Designing a minibinder for PhoP

The target is PhoP, a two-component response regulator of alkaline phosphatase synthesis from Flavobacteriaceae.

Target sequence: MGKKILVVDDDPFLGEMIKDMLEWYEYDIVLSKTACDTVENSISNNVDLIILDKLISGTDGTEVCQWIRGNDETNAIPILMMTAMHEAREVCLEAGATDFISKPFEMEAFVTAVKNLTE

Starting binder: MSPEERRAQRIIREAARLAEKLKENQQTLKALHRSARRKLRRLIAAGGPVSPARKRDMRALVRIADRFARYQKKLNRRLRRRYRRLLRELG

Predicted structure:
Amino acid sequence: MGKKILVVDDDPFLGEMIKDMLEWYEYDIVLSKTACDTVENSISNNVDLIILDKLISGTDGTEVCQWIRGNDETNAIPILMMTAMHEAREVCLEAGATDFISKPFEMEAFVTAVKNLTE
Amino acid sequence: MSPEERRAQRIIREAARLAEKLKENQQTLKALHRSARRKLRRLIAAGGPVSPARKRDMRALVRIADRFARYQKKLNRRLRRRYRRLLRELG
């Protein structure tokens, strides 16, 4: 059984495509379309990585990073942030993201980023 | 600036951020679809008997391509609905 990854993004199509792609690489994927339950979902599913969109139905993904880092049970979980092309690297890392990937991204680059954070 | 103008500015900025996110997601879905099609073509070109593992890989890649096709159709409808909503909210 592969590593478990929580994907948080309110776009129904990108999230499903990421799920199909990562499952092909033998990851176990949990999709969430809401930001507010990210900490709870991380704990209940015992996730190894959180993939997080920068904008989730009006919530800034950097706030979610801060919630994760502020909880003793989740503060060490790697976070890969999916960001807009124009967003500063420093903003994501200051909020507690482990790494980021700019949209648009290709499959190989995305899977490499995921492998680097789950190995 | 009046309260009404301030509210209208927030609505316009929020709509612009959402539209940009949807555009970037469309570009990402295009890139992922292109990658999946490339991998599928390589699997077909390799030839030989279709093992159960190879069949699973082909099914996964076909699902990705099919999802992309459905997304393209729905994205245009979603963008049009959001513009209509914005116009109604602005009066």
């Amino acid at each position: 059984m592969g590593k478990k990854i929580l994907v948080v993004d309110d776009d129904p199509f990108l999230g499903e495509m990421i799920k199909d792609m990562l499952e092909w690489y033998e990851y176990d994927i949990v999709l969430s379309k809401t930001a507010c339950d990210t900490v709870e979902n991380s704990i209940s599913n015992n996730v190894d990585l959180i993939i997080l969109d920068k904008l989730i139905s009006g919530t800034d993904g950097t706030e979610v990073c801060q919630w994760i880092r502020g909880n003793d049970e989740t503060n060490a979980i790697p976070i890969l942030m999916m960001t807009a092309m124009h967003e500063a690297r420093e903003v994501c890392l200051e909020a507690g993201a482990t790494d980021f990937i700019s949209k648009p991204f290709e499959m190989e680059a995305f899977v490499t980023a995921v492998k680097n954070l789950t190995e | 600036m009046s309260p009404e103008e301030r509210r209208a500015q927030r609505i316009i900025r929020e709509a612009a951020r959402l539209a940009e996110k949807l555009k970037e997601n469309q570009q990402t879905l295009k890139a992922l679809h292109r990658s999946a099609r490339r991998k599928l073509r390589r699997l077909i070109a390799a030839g030989g008997p279709v093992s159960p593992a190879r069949k699973r890989d082909m099914r996964a890649l076909v699902r990705i391509a099919d999802r992309f096709a459905r997304y393209q159709k729905k994205l245009n409808r979603r963008l049009r609905r959001r513009y209509r909503r914005l116009l109604r909210e602005l009066g």

Every structure here is predicted, and every verdict on binding is computed from those structures rather than measured.

Is complex formation favored or disfavored by replacing D with S at binder position 57? Neither, by prediction, so the starting binder remains the working design. D57, in the second helix, rests against the target's W24, while serine finds no lasting partner. That contact appears dispensable.

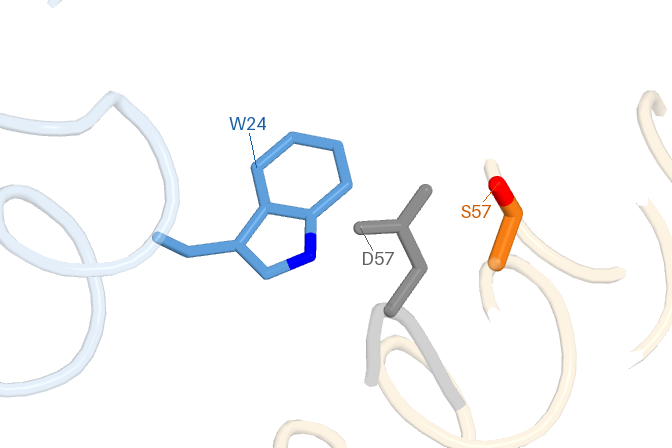
D to S at position 57 near target W24, with the old side chain gray, the new one orange and target residues blue. In every panel, a dashed line is a polar contact in that particular model; the text counts only contacts that most of the models share.

Where does the mutant with R to M at position 38 land relative to the working design? On par in the predictions, and it is set aside. R38, in the first helix, only grazes the target's E106 and E108, and methionine makes no consistent contact. The binder's R34 gains a salt bridge to E106, which may offset any small loss.

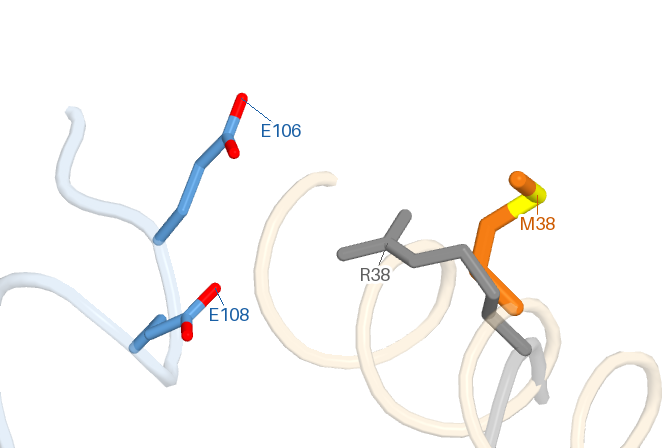
R to M at position 38, with target E106 and E108.

Which binds more strongly, the working design or the mutant with E to F at position 24? The mutant is predicted to be stronger and becomes the working design. The glutamate lies against the target's A84 and K103, and phenylalanine keeps both while adding P104. An aromatic ring probably suits these nonpolar surfaces, including the lysine's hydrocarbon stem, better than a carboxylate does. The gain comes even though the binder's R78 leaves target P12 and F13.

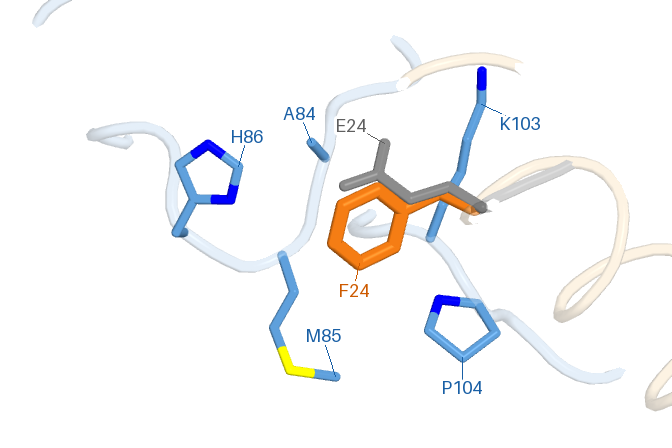
E to F at position 24, with target A84, M85, H86, K103 and P104.

Is L to R at position 22 an improvement or a regression? A predicted improvement, and it is carried forward. Neither side chain at this first-helix position touches the target consistently, so the contacts do not explain the result. Longer-range attraction to the acidic target is one possibility.

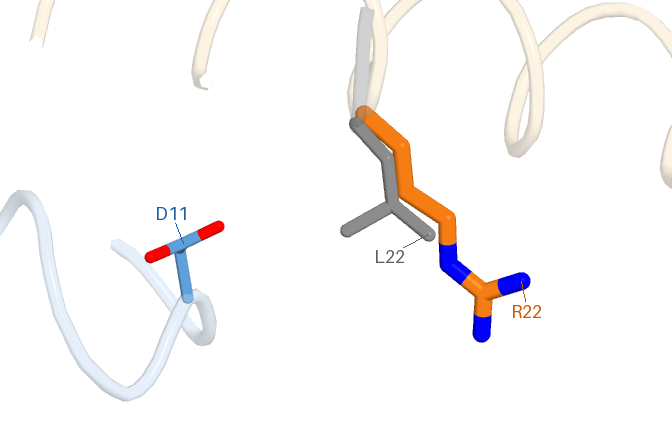
L to R at position 22, with target D11.

If we swap in T to V at position 28, does the binder hold on any differently? Yes, its predicted hold is far weaker, so threonine stays. T28 nestles against the target's L14, P104 and F105. Valine retains these and adds K103, while the binder's L32 loses target E106. The two side chains are nearly the same size, so the hydroxyl may matter, but the contacts leave so large a drop unexplained.

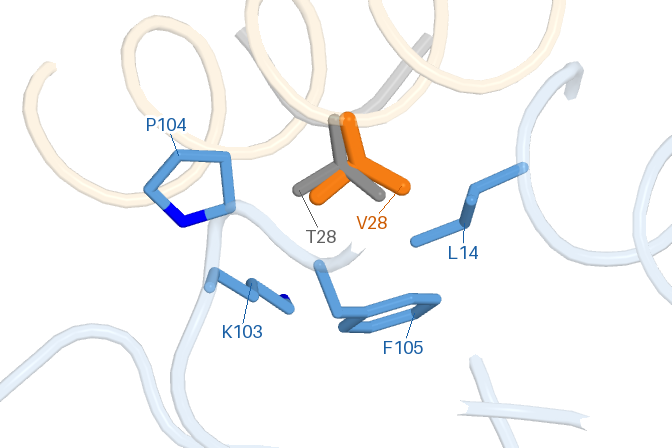
T to V at position 28, with target L14, K103, P104 and F105.

Is the mutant with R to Q at position 17 a stronger binder than the working design? No, it is predicted to be equivalent and is not kept. R17 leans on the target's L55 and forms a salt bridge with D60, but also sits near the positive K54. Glutamine merely brushes L55. Losing an attraction and a repulsion together may roughly cancel.

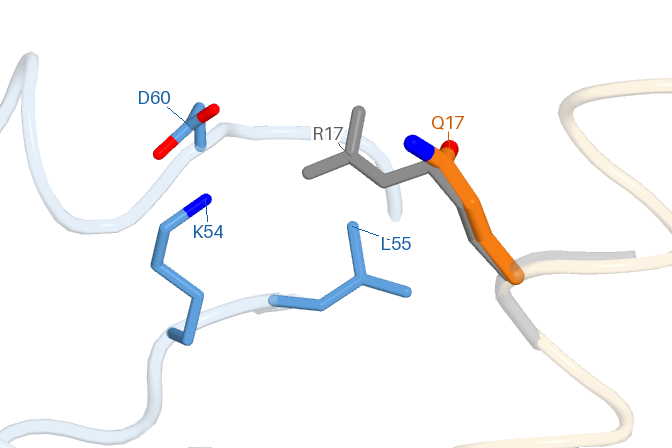
R to Q at position 17, with target K54, L55 and D60.

Does I to Y at position 64 favor or disfavor the complex? The prediction is that it disfavors it, and the replacement is dropped. From the second helix, I64 meets the target's M17, D20 and M21, and tyrosine reaches M107 as well. The binder's N25 gains contact with target D11, but its L32, R63 and R67 lose M17, D20 and E16, respectively. The bulky ring may be unsettling its neighbors.

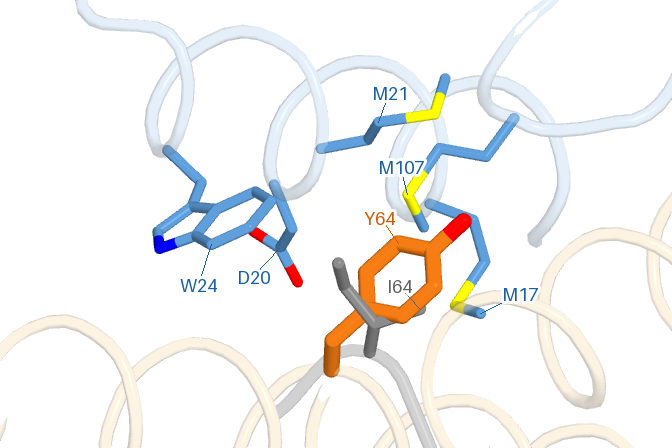
I to Y at position 64, with target M17, D20, M21, W24 and M107.

Where does R to E at position 67 place the binder relative to the working design? Below it in predicted binding, so arginine stays. R67 forms salt bridges with the target's E16 and D20 and touches M17. Glutamate keeps only M17 and puts a negative charge near D20, which the binder's R63 also stops touching. Turning attraction into repulsion is the likely cost.

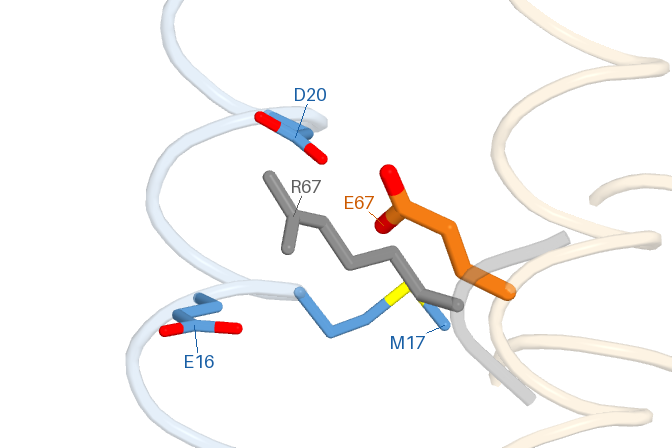
R to E at position 67, with target E16, M17 and D20.

Rank K to L at position 21 against the working design: which binds more strongly? The working design does, by prediction, and is retained. K21 forms salt bridges with the target's D9, D10 and D53, and both touches L55 and hydrogen-bonds to its backbone. Leucine only skims D11, and the binder's R17 loses L55 too. New contacts from binder I64 to target W24 and from binder K74 to target F13 apparently cannot make up for leaving the acidic cluster without its lysine.

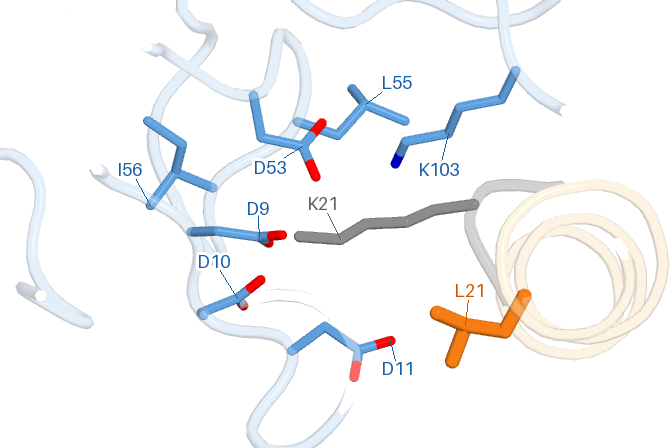
K to L at position 21, with target D9, D10, D11, D53, L55, I56 and K103.

For binding, is S to I at position 35 a step forward or back? A step back in the model, so serine is kept. S35 hydrogen-bonds to the target's E106 and lies against M107. Isoleucine preserves the M107 contact but has no hydroxyl to offer, and a new salt bridge from binder R34 to E106 does not rescue it. A small polar side chain seems to fit better here.

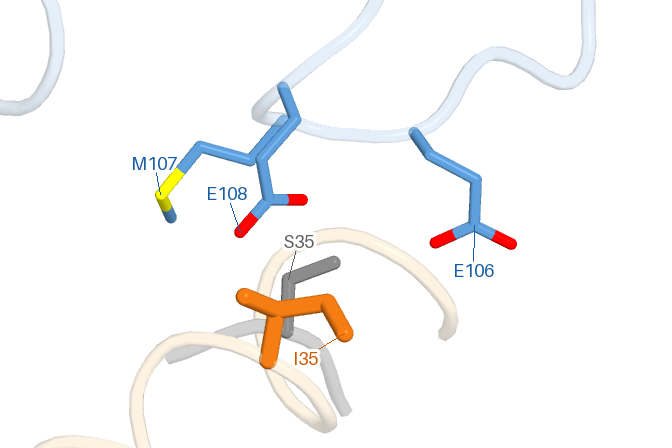
S to I at position 35, with target E106, M107 and E108.

With K to N at position 39, does the binder's grip change? Not really; the predicted grip is the same, and lysine stays. K39 lies along the target's W24 and M107, whereas the shorter asparagine reaches only W24. The binder's I64 gains contact with that tryptophan as D57 loses it, so the shifts may balance out.

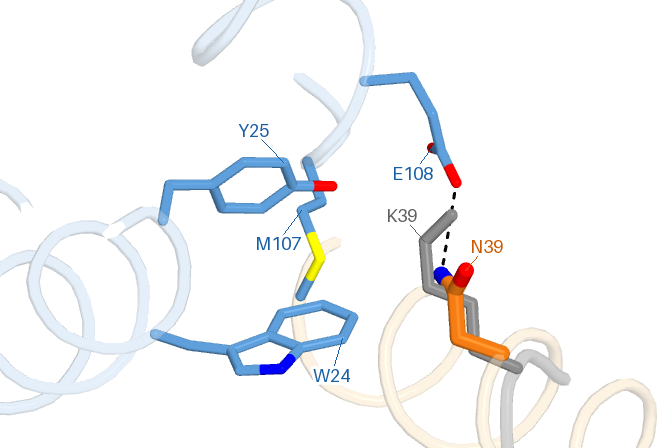
K to N at position 39, with target W24, Y25, M107 and E108.

Does I to K at position 64 make a stronger binder? Yes, it is predicted to be stronger, and this mutant becomes the working design. Lysine gives up isoleucine's contact with target M21, keeps M17 and forms salt bridges with E16 and D20. Its slim, flexible chain and positive tip plausibly suit this acidic edge better than isoleucine or tyrosine.

Other shifts may contribute. Binder R42 pairs with target E108, while binder S35 and L43 settle against E106 and W24. Meanwhile, binder L29 loses target F13, L32 loses M17, and D57 loses a hydrogen bond to W24.

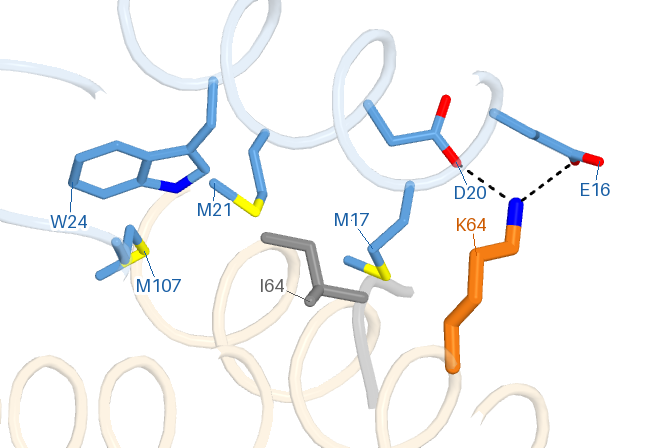
I to K at position 64, with target E16, M17, D20, M21, W24 and M107.

Is complex formation helped or hindered by K to Q at position 39? Hindered, according to the prediction, so lysine is retained. Glutamine touches the same target residues, W24 and M107, although binder S35 loses its packing against E106. Asparagine also removed the charge and was tolerated before K64 was introduced, so charge alone is a doubtful explanation, and the cause remains unclear.

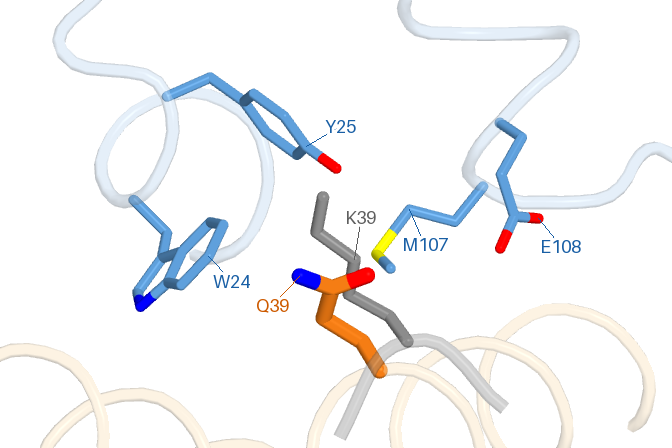
K to Q at position 39, with target W24, Y25, M107 and E108.

Where does the mutant with A to V at position 31 fall against the working design? Far below it in the predictions, and alanine stays. A31 lightly touches the target's F105 and E106. With valine, the complex cannot be modeled reliably, so its contacts are unknown. There may be no room for a branched side chain where the first helix passes this loop.

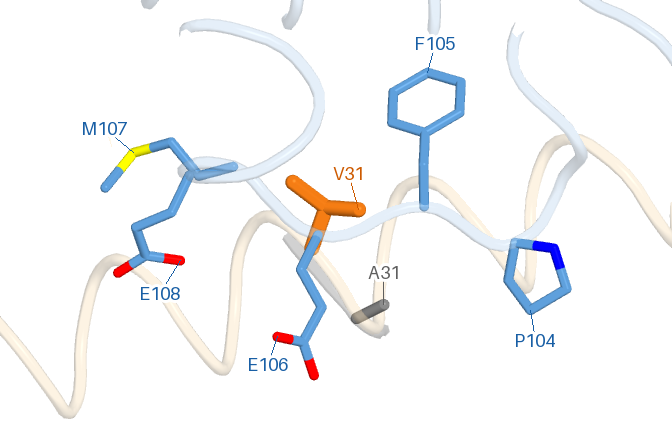
A to V at position 31, laid onto the earlier design's pose, with target P104, F105, E106, M107 and E108.

Which holds the target more strongly, the mutant with E to R at position 14 or the working design? Neither; their predicted binding is equivalent, and the replacement is not adopted. The binder's E14 has no stable partner, and arginine just reaches the target's G58. This position is probably too peripheral for a charge reversal to matter.

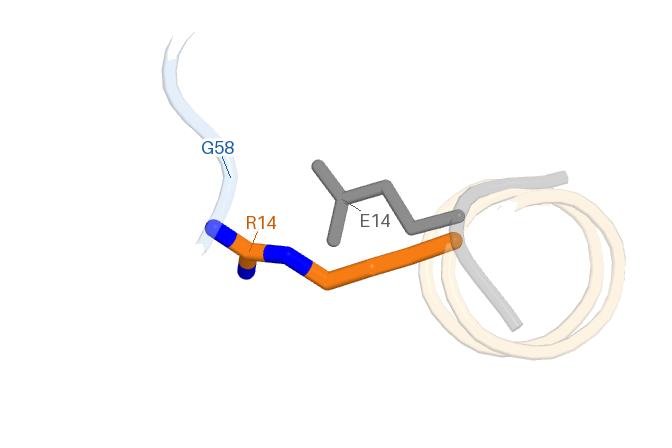
E to R at position 14, with target G58.

Is R to K at position 54 an improvement or a regression? Neither, by prediction, so arginine remains. Both residues rest on the target's W24, make backbone-involving hydrogen bonds with it and form a salt bridge with E26. Either long, positive side chain seems able to do this job.

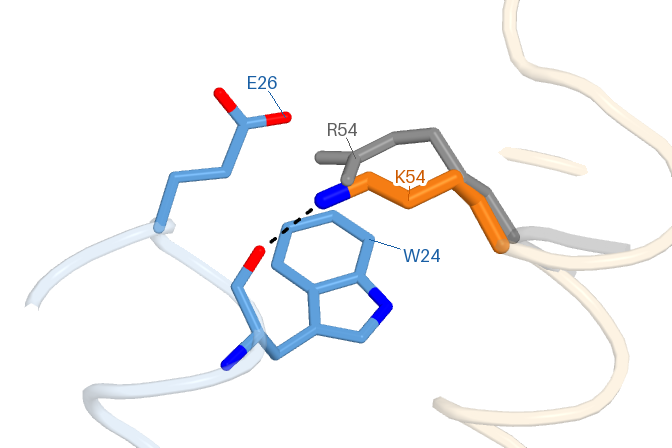
R to K at position 54, with target W24 and E26.

The best design carries E to F at position 24, L to R at position 22 and I to K at position 64. It is predicted to bind far better than the starting binder, with a confidently modeled interface.

Final binder: MSPEERRAQRIIREAARLAEKRKFNQQTLKALHRSARRKLRRLIAAGGPVSPARKRDMRALVRKADRFARYQKKLNRRLRRRYRRLLRELG

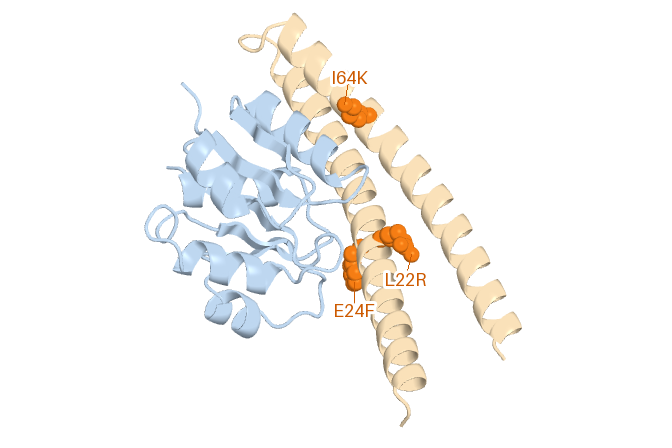
The whole final complex, with the target pale blue, the binder pale orange and the side chains that differ from the start as orange spheres.

For this target, the predictions favor positive side chains facing its acidic patches: binder K21 at D9, D10 and D53, K64 at E16 and D20, and arginine or lysine at position 54 beside E26 and W24. They also favor arginine at position 22, for reasons the contacts do not reveal.

Along the target's K103 to M107 stretch, the models prefer an aromatic ring at binder position 24, threonine at 28, alanine at 31 and serine at 35. Binder L29, L32, L61 and F68 cover the nonpolar surface around target L14, M17 and M21, though none was varied. Binder positions 14, 17, 38 and 57 tolerated the replacements tried.

The predictions argue most strongly against valine at binder positions 28 and 31. They also disfavor leucine at 21, isoleucine at 35, glutamine at 39, tyrosine at 64 and a negative charge at 67.